# Mutational analysis of a minibinder against a polymerase beta nucleotidyltransferase domain

The target was a bacterial polymerase beta nucleotidyltransferase domain-containing protein.

Target sequence: MINNDIKEIKDSLFSIAPYIFSNRPVLFAYLYGSYATGNVHPFSDLDIGVYIDDVPDLKYLELELSLSLEIDAKIESDVRTEVRIINNLPLVVIGNIITEGSLIYSINENIRVDFEVYVRKAYFDFLPVIRRYQNTYTDSAVC

Starting minibinder sequence: MTEAQKILKRKLEKKRRLLIQNIELYYLYTAPQIGSEKSLKEYIRRYEHNVFRIQQVEEMLKAL

The two are predicted to dock like this:
């Protein structure tokens, strides 16, 4: 995939995001993963993380799938999306999303800022432990 | 199966993989800190939430 195609897909996402998310219980959302970092390969998904308000757990799957299918339909590309509700994801996953991702939608910056501050403190407090463990575990796999 | 069903199947299979990864990641980060009733309850809640969602995904896959 050439860089112009990646930019066009990202621009399309930014343009439709307010339209898609404003009618849903989404407070803010990030683009993350390969499209955010630029390491896109032919079957990469467009990874989108959404922070939601007041949705029962039993509705999470339905909301994620419906958002994903709606974005697939509107983005005018063959790229497929993966939508994840980020409210309760593992700390390392959330930390990666806010560190490497790009904000694509927000209607409540106070809640978003509080969320990011909390996650950054918790994530970076544990990051040295994670890196020490990973370095020990992966020493033989460096080559 | 239809193209729409193939697309949904691919999304569900990815969700299953990601939900299983969540359980593994919760264990990795919470296992060393499970020493309080609060931490244990939080781990169990997250585990049960992910197992519930895996069950939903499996039911949808069977229906395709």
């Amino acid at each position: 995939m050439i860089n112009n195609d990646i930019k066009e897909i990202k621009d399309s996402l930014f343009s439709i995001a307010p339209y898609i998310f404003s009618n849903r219980p989404v407070l803010f959302a990030y683009l993350y993963g390969s499209y955010a970092t630029g390491n896109v390969h032919p079957f990469s998904d467009l990874d989108i993380g959404v922070y939601i308000d007041d949705v029962p757990d039993l509705k999470y799957l339905e909301l994620e799938l419906s958002l994903s299918l709606e974005i697939d339909a509107k983005i005018e590309s063959d790229v497929r999306t993966e939508v994840r509700i980020i409210n309760n994801l593992p700390l390392v996953v959330i930390g990666n999303i806010i560190t490497e991702g790009s904000l694509i939608y927000s209607i409540n910056e106070n809640i978003r800022v509080d969320f990011e501050v909390y996650v950054r403190k918790a994530y970076f407090d544990f990051l040295p432990v994670i890196r020490r463990y990973q370095n020990t575990y992966t020493d033989s796999a460096v080559c | 199966m239809t193209e729409a069903q193939k697309i949904l199947k691919r999304k569900l299979e990815k969700k299953r993989r990601l939900l299983i990864q969540n359980i593994e990641l919760y264990y990795l980060y919470t296992a060393p800190q499970i020493g309080s009733e609060k931490s244990l309850k939080e781990y169990i809640r997250r585990y049960e939430h992910n197992v519930f969602r895996i069950q939903q995904v499996e039911e949808m896959l069977k229906a395709l």

All structures, and all judgements of whether a mutation strengthened, weakened or preserved binding, were computed rather than measured.

1. The first step, Y26N, was a predicted improvement. Tyr26, in the binder's first helix, had hydrogen-bonded to the backbone of target Asn88 and rested against Leu89 and Pro90 in the same loop. The smaller asparagine kept only the Pro90 contact, while binder Arg46 took up a hydrogen bond to the Asn88 backbone. Removing the ring may have relieved crowding beside this loop. The mutation was carried forward.

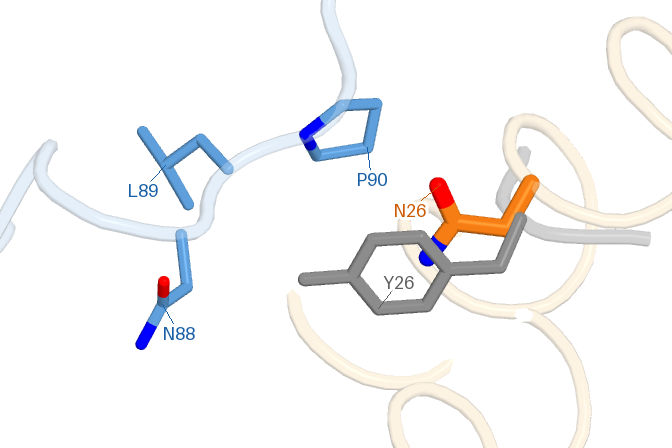
Y26N beside target Asn88, Leu89 and Pro90, with the old side chain gray, the new one orange and target residues blue. Here and below, any dashes link polar atoms that lie close in one sampled model; only those that persist from model to model count as bonds in the text.

2. With L28M, the binder was predicted to rank alongside the best design so far. Methionine lay against target Tyr133 as leucine had, suggesting that either nonpolar side chain could cover this ring. The mutation was not retained.

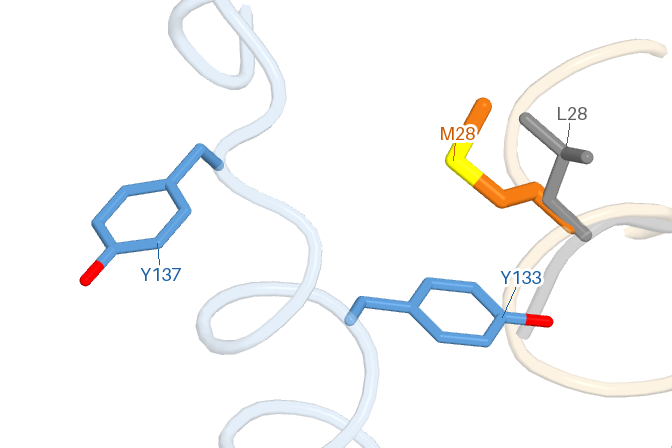
L28M with target Tyr133 and Tyr137.

3. Adding L28M, R46L and K62A together was expected to leave binding unchanged. Met28 now only grazed target Tyr133. In the second helix, Leu46 replaced arginine's hydrogen bond to target Asn88 with simple packing, and position 62 stayed clear of the target as either residue. The Arg46 hydrogen bond thus appeared dispensable. The set was not adopted.

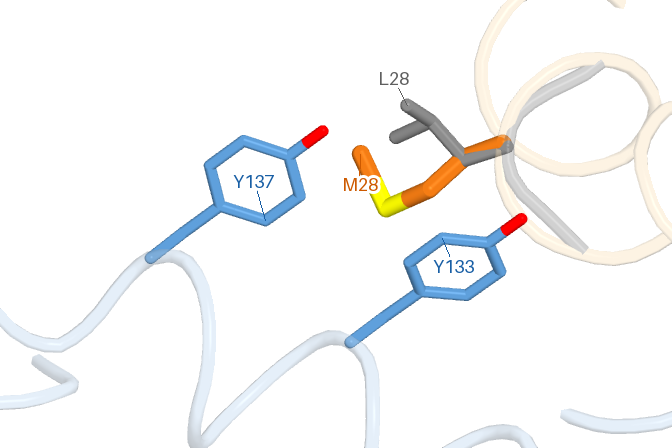
L28M, from the triple mutant, with target Tyr133 and Tyr137.

4. The computed outcome of V57I was no real change in binding. Both branched side chains met target Leu61 from the second helix, and binder Leu12 gained contact with target Leu65. The extra methyl group apparently fitted without adding much, and valine was kept.

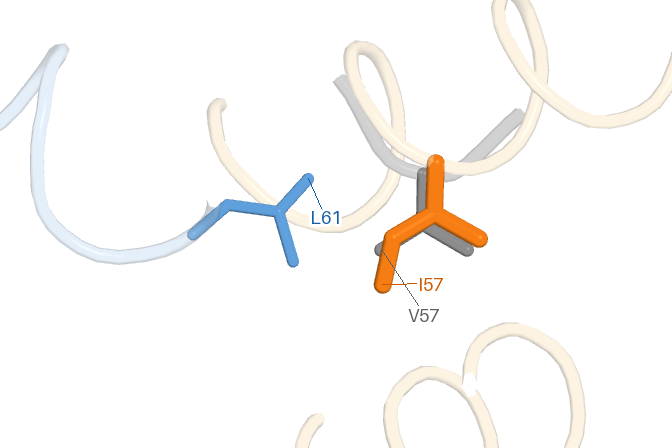
V57I with target Leu61.

5. The predicted affinity with L12F, R17H and L25D fell far below that of the best design so far. Phe12 reached target Leu61 and Leu65, whereas His17 lost arginine's faint contact with Cys143. Leu25 had nestled among target Pro90, Val92 and Tyr137, but aspartate kept only Pro90. Binder Lys14 also lost its salt bridge to target Asp47. A carboxylate on a nonpolar patch was a plausible cause, although no mutation was isolated.

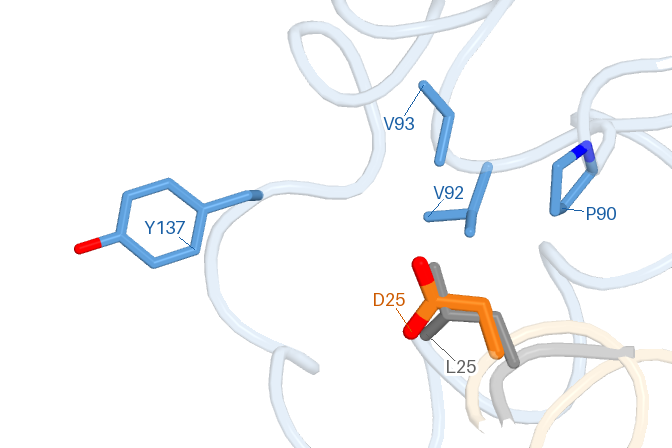
L25D with target Pro90, Val92, Val93 and Tyr137.

6. With K11R, K14I and Q33Y, modelled binding went down. Arg11 preserved lysine's salt bridge to target Asp72 and hydrogen bond to the Thr81 backbone, but not the bond to Ser68. Ile14, being uncharged, gave up the salt bridges to target Asp45 and Asp47. In the binder's loop, Tyr33 extended its contacts from target Phe126 to Val129 and Tyr133, which apparently did not offset the polar losses.

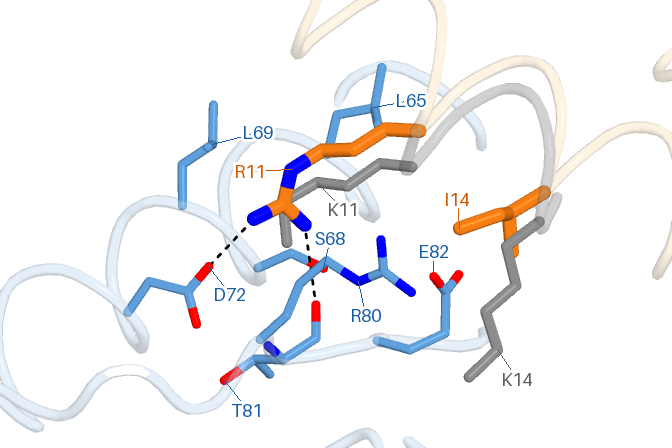
K11R and K14I with target Leu65, Ser68, Leu69, Asp72, Arg80, Thr81 and Glu82.

7. K15Y, L18A and L28M together were a large predicted setback, and the binder could no longer be placed reliably on the target. Lys15 had formed salt bridges with target Glu64 and Glu82 and a hydrogen bond to the Val83 backbone, while Leu18 had covered Glu82 and Arg84. Because L28M alone was neutral, the fault probably lay with the bulky, uncharged Tyr15, the truncated Ala18, or both.

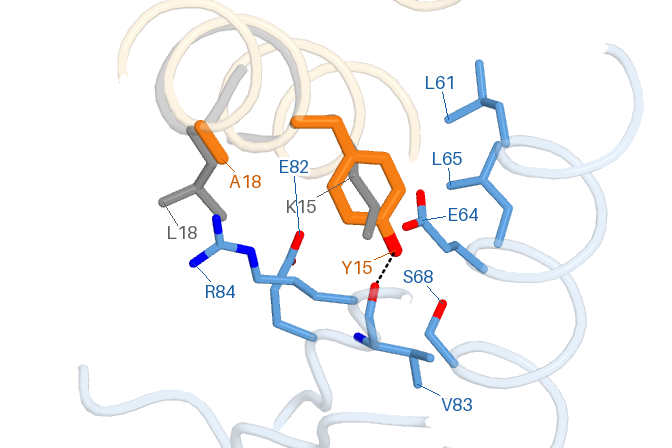
K15Y and L18A with target Leu61, Glu64, Leu65, Ser68, Glu82, Val83 and Arg84.

8. With Q56F, the binder was predicted to rank below the best design so far. Gln56, in the second helix, had hydrogen-bonded to the backbone of target Leu58. Phenylalanine, which has no polar group to offer, leaned on Leu61 instead, and binder Lys11 lost its bond to target Ser68. This single mutation suggested that the hydrogen bonding was worth more than added nonpolar surface.

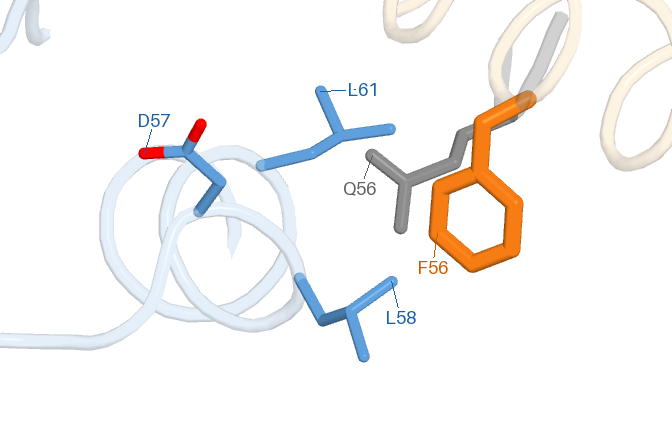
Q56F with target Asp57, Leu58 and Leu61.

9. Adding L8R, Y29L and R53M was expected to make binding much weaker. Arg8 brought a charge to the edge of target Leu65 and Leu69, loosening the hold leucine had on Leu65. Tyr29 had spanned target Val92, Val129, Ile130 and Tyr133, and the shorter leucine engaged none of them. Met53 kept target Tyr60 and added Leu61. The binder settled in a different position, perhaps because its first helix had lost nonpolar support at both ends.

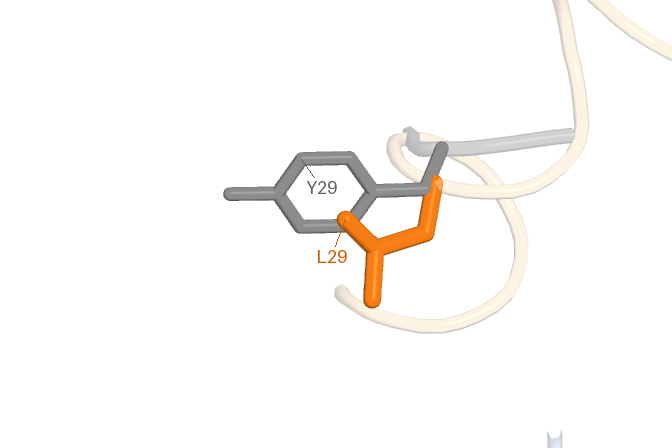
Y29L, with the old binder laid onto the new pose and no target residue near enough to be drawn.

10. The computed outcome of K15E, L25Q and M60I was a large loss of binding. Glu15 paired with target Arg84, but forfeited lysine's salt bridges and placed a negative charge beside Glu64. The polar Gln25 left the Pro90 and Val92 patch for target Val142, and Ile60 held target Leu61 but not Leu65. The binder again moved on the target, with charge repulsion and lost nonpolar contact both likely contributors.

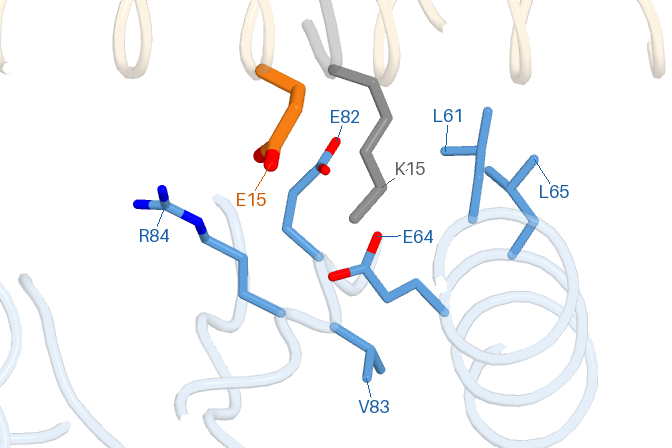
K15E with target Leu61, Glu64, Leu65, Glu82, Val83 and Arg84.

11. The predicted affinity with K11S, R17M and H49V trailed that of the best design so far. Ser11 hydrogen-bonded to target Glu82, but seemed too short to reach lysine's partners Ser68, Asp72 and Thr81. Val49 still touched target Asp57 without histidine's hydrogen bond, and Met17 had no lasting contact. The polar losses at either position 11 or 49 could have explained the result.

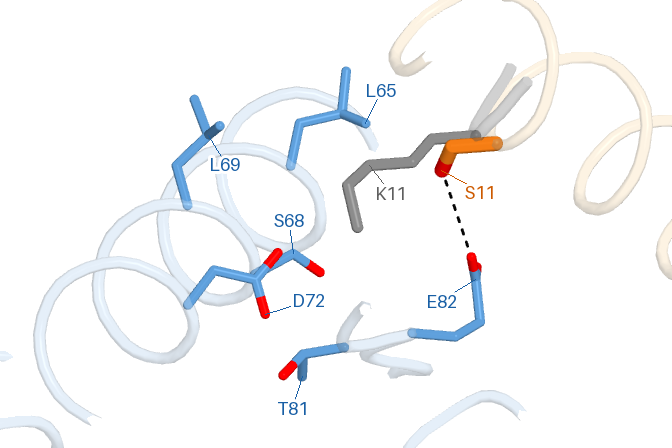
K11S with target Leu65, Ser68, Leu69, Asp72, Thr81 and Glu82.

12. With K14W, K15G and R17Q, modelled binding dropped sharply. Trp14 lay against target Glu82, Gly15 merely brushed Arg84, and Gln17 stayed off the target. The salt bridges to target Asp45, Asp47, Glu64 and Glu82 all vanished, as did the hydrogen bond from binder Asn22 to target Arg84. The acidic surface had probably lost needed countercharges, and glycine may also have destabilized the helix.

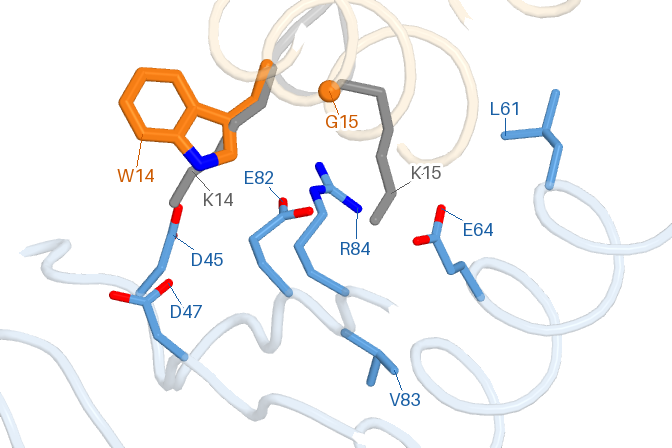
K14W and K15G with target Asp45, Asp47, Leu61, Glu64, Glu82, Val83 and Arg84.

13. R10I, R17K and R53F together were a predicted setback. Ile10 replaced a potentially repulsive approach to target Arg80 with packing, Lys17 made no lasting contact, and Phe53 touched target Asp57 as well as Tyr60. These local changes did not explain the decline. It may have arisen elsewhere, since binder Lys11 lost its bond to target Ser68, and Lys14 its bridge to Asp47.

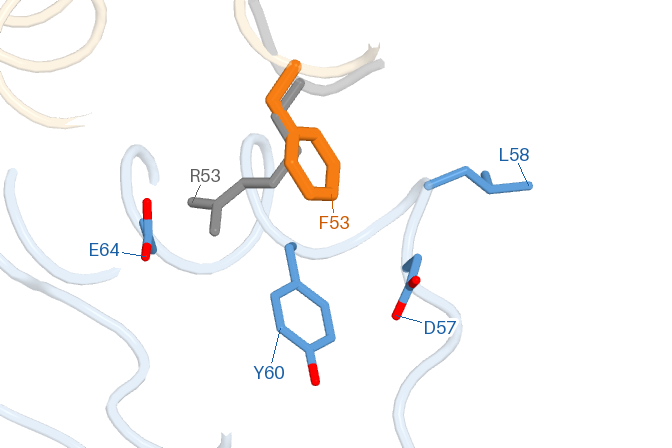
R53F with target Asp57, Leu58, Tyr60 and Glu64.

14. With K11N, K14V and R17Y, the binder was predicted to rank far below the best design so far. No dependable bound arrangement emerged, so the new contacts could not be read. Arg17 had scarcely met the target, whereas the two lysines had paired with target Asp72, Asp45 and Asp47. Their replacement by short, neutral side chains was the likelier cause.

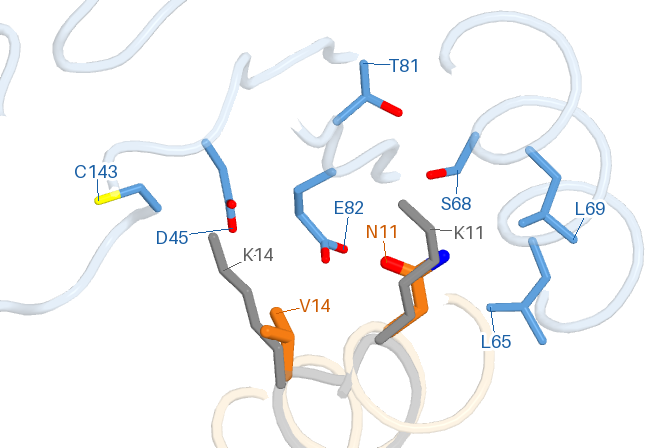
K11N and K14V, laid onto the earlier design's pose, with target Asp45, Leu65, Ser68, Leu69, Thr81, Glu82 and Cys143.

15. Adding K15Q, Y29I and R53K was expected to weaken binding. Gln15 still reached target Glu64 and Glu82, but through neutral hydrogen bonds, and it lost the Val83 backbone. Ile29 kept target Val92 and Ile130 while releasing Val129 and Tyr133. Lys53 gained a salt bridge to target Glu64, apparently too little to compensate. The decline was milder than in the other steps that altered Lys15, possibly because glutamine preserved part of its network.

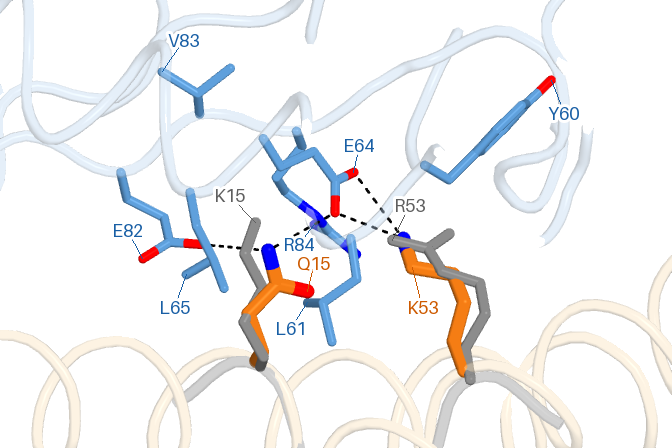
K15Q and R53K with target Tyr60, Leu61, Glu64, Leu65, Glu82, Val83 and Arg84.

16. The computed outcome of L28R was essentially unchanged binding. Arginine traded leucine's contact with target Tyr133 for glancing approaches to Tyr133 and Asp139. Tolerance of both methionine and a charged residue suggested that position 28 lay at the rim of the interface. Leucine was kept.

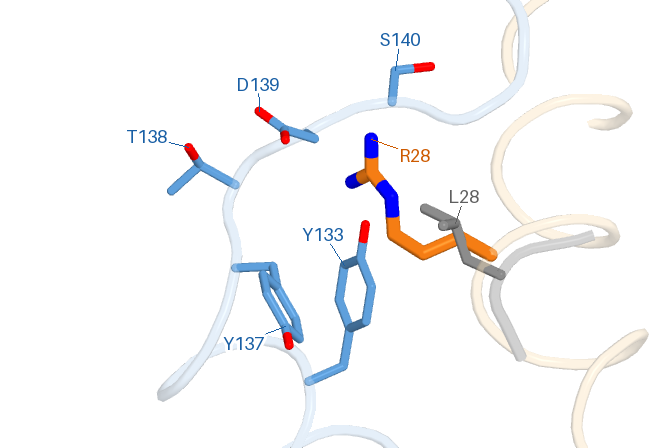
L28R with target Tyr133, Tyr137, Thr138, Asp139 and Ser140.

17. The predicted affinity with N26I, F52Y and V57M lagged far behind that of the best design so far. Ile26 and Tyr52 drew away from target Pro90 and Leu58, respectively, while Met57 kept Leu61. Binder Arg46 lost its hydrogen bond to target Asn88, but step 3 had tolerated that loss. These modest contact changes did not account for so large a decline.

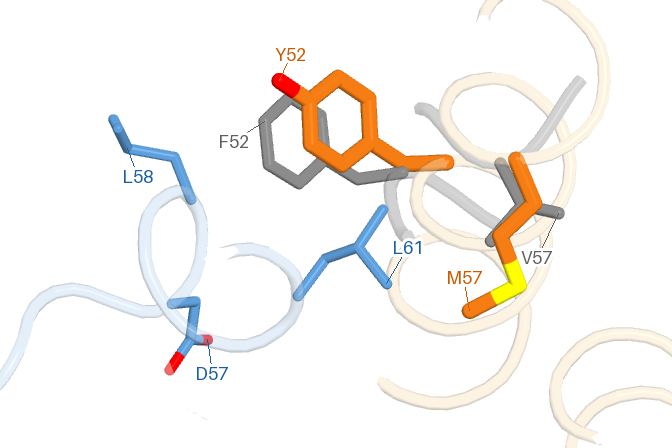
V57M and F52Y with target Asp57, Leu58 and Leu61.

18. With Q33N, R46L and F52A, modelled binding went up. Asn33, in the binder's loop, touched target Val129 as well as Phe126. Leu46 rested against target Asn88, which now hydrogen-bonded to binder Arg45. Ala52 gave up the contact with target Leu58, and binder Arg53 moved from target Tyr60 to Asp57. Smaller side chains may have let the binder seat more comfortably, but no single mutation could be credited. All three were carried forward.

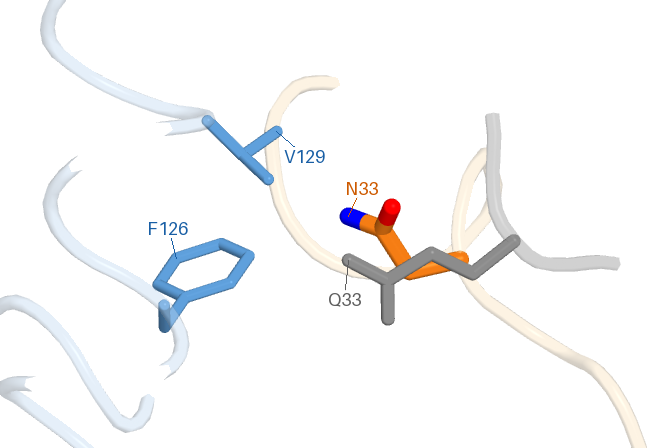
Q33N with target Phe126 and Val129.

The best design overall combined Y26N, Q33N, R46L and F52A. It was predicted to bind better than the starting design, and its interface was modelled with confidence.

Final sequence: MTEAQKILKRKLEKKRRLLIQNIELNYLYTAPNIGSEKSLKEYIRLYEHNVARIQQVEEMLKAL

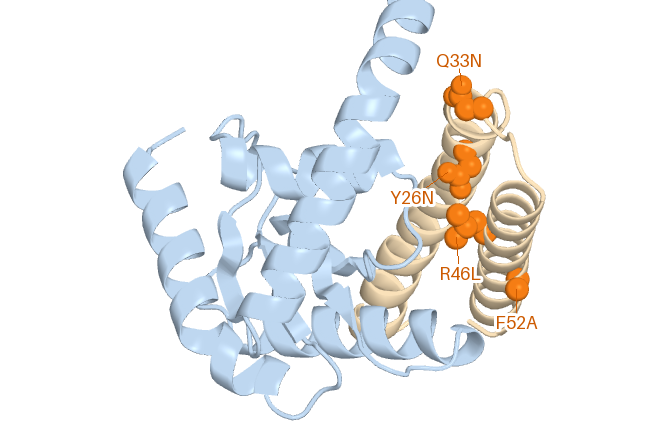
The final complex, with the target pale blue, the binder pale orange and the side chains that differ from the start shown as orange spheres.

Taken together, the predictions favored long, positively charged side chains along the first helix: Lys11 for target Ser68, Asp72 and Thr81, Lys14 for Asp45 and Asp47, and Lys15 for Glu64, Glu82 and Val83. Every variant that altered one of these lysines fared worse, although each carried other mutations too. With the same caveat, the predictions favored leucines at binder positions 8, 18 and 25, and a large aromatic residue at 29 against target Ile130 and Tyr133.

In the second helix, they favored hydrogen-bonding side chains, most clearly Gln56 for the target Leu58 backbone and more tentatively His49 and Arg53 for Asp57, with nonpolar Val57 and Met60 covering target Leu61. Asparagine was preferred to tyrosine at binder position 26, and Asn33, Leu46 and Ala52 were favored as a group. Position 28 was permissive, and position 57 also accepted isoleucine. The changes to avoid, on these predictions, were removing or reversing the lysine charges, placing polar groups on the target's Pro90 and Val92 patch, shrinking Tyr29, and exchanging the Gln56 hydrogen bond for aromatic bulk.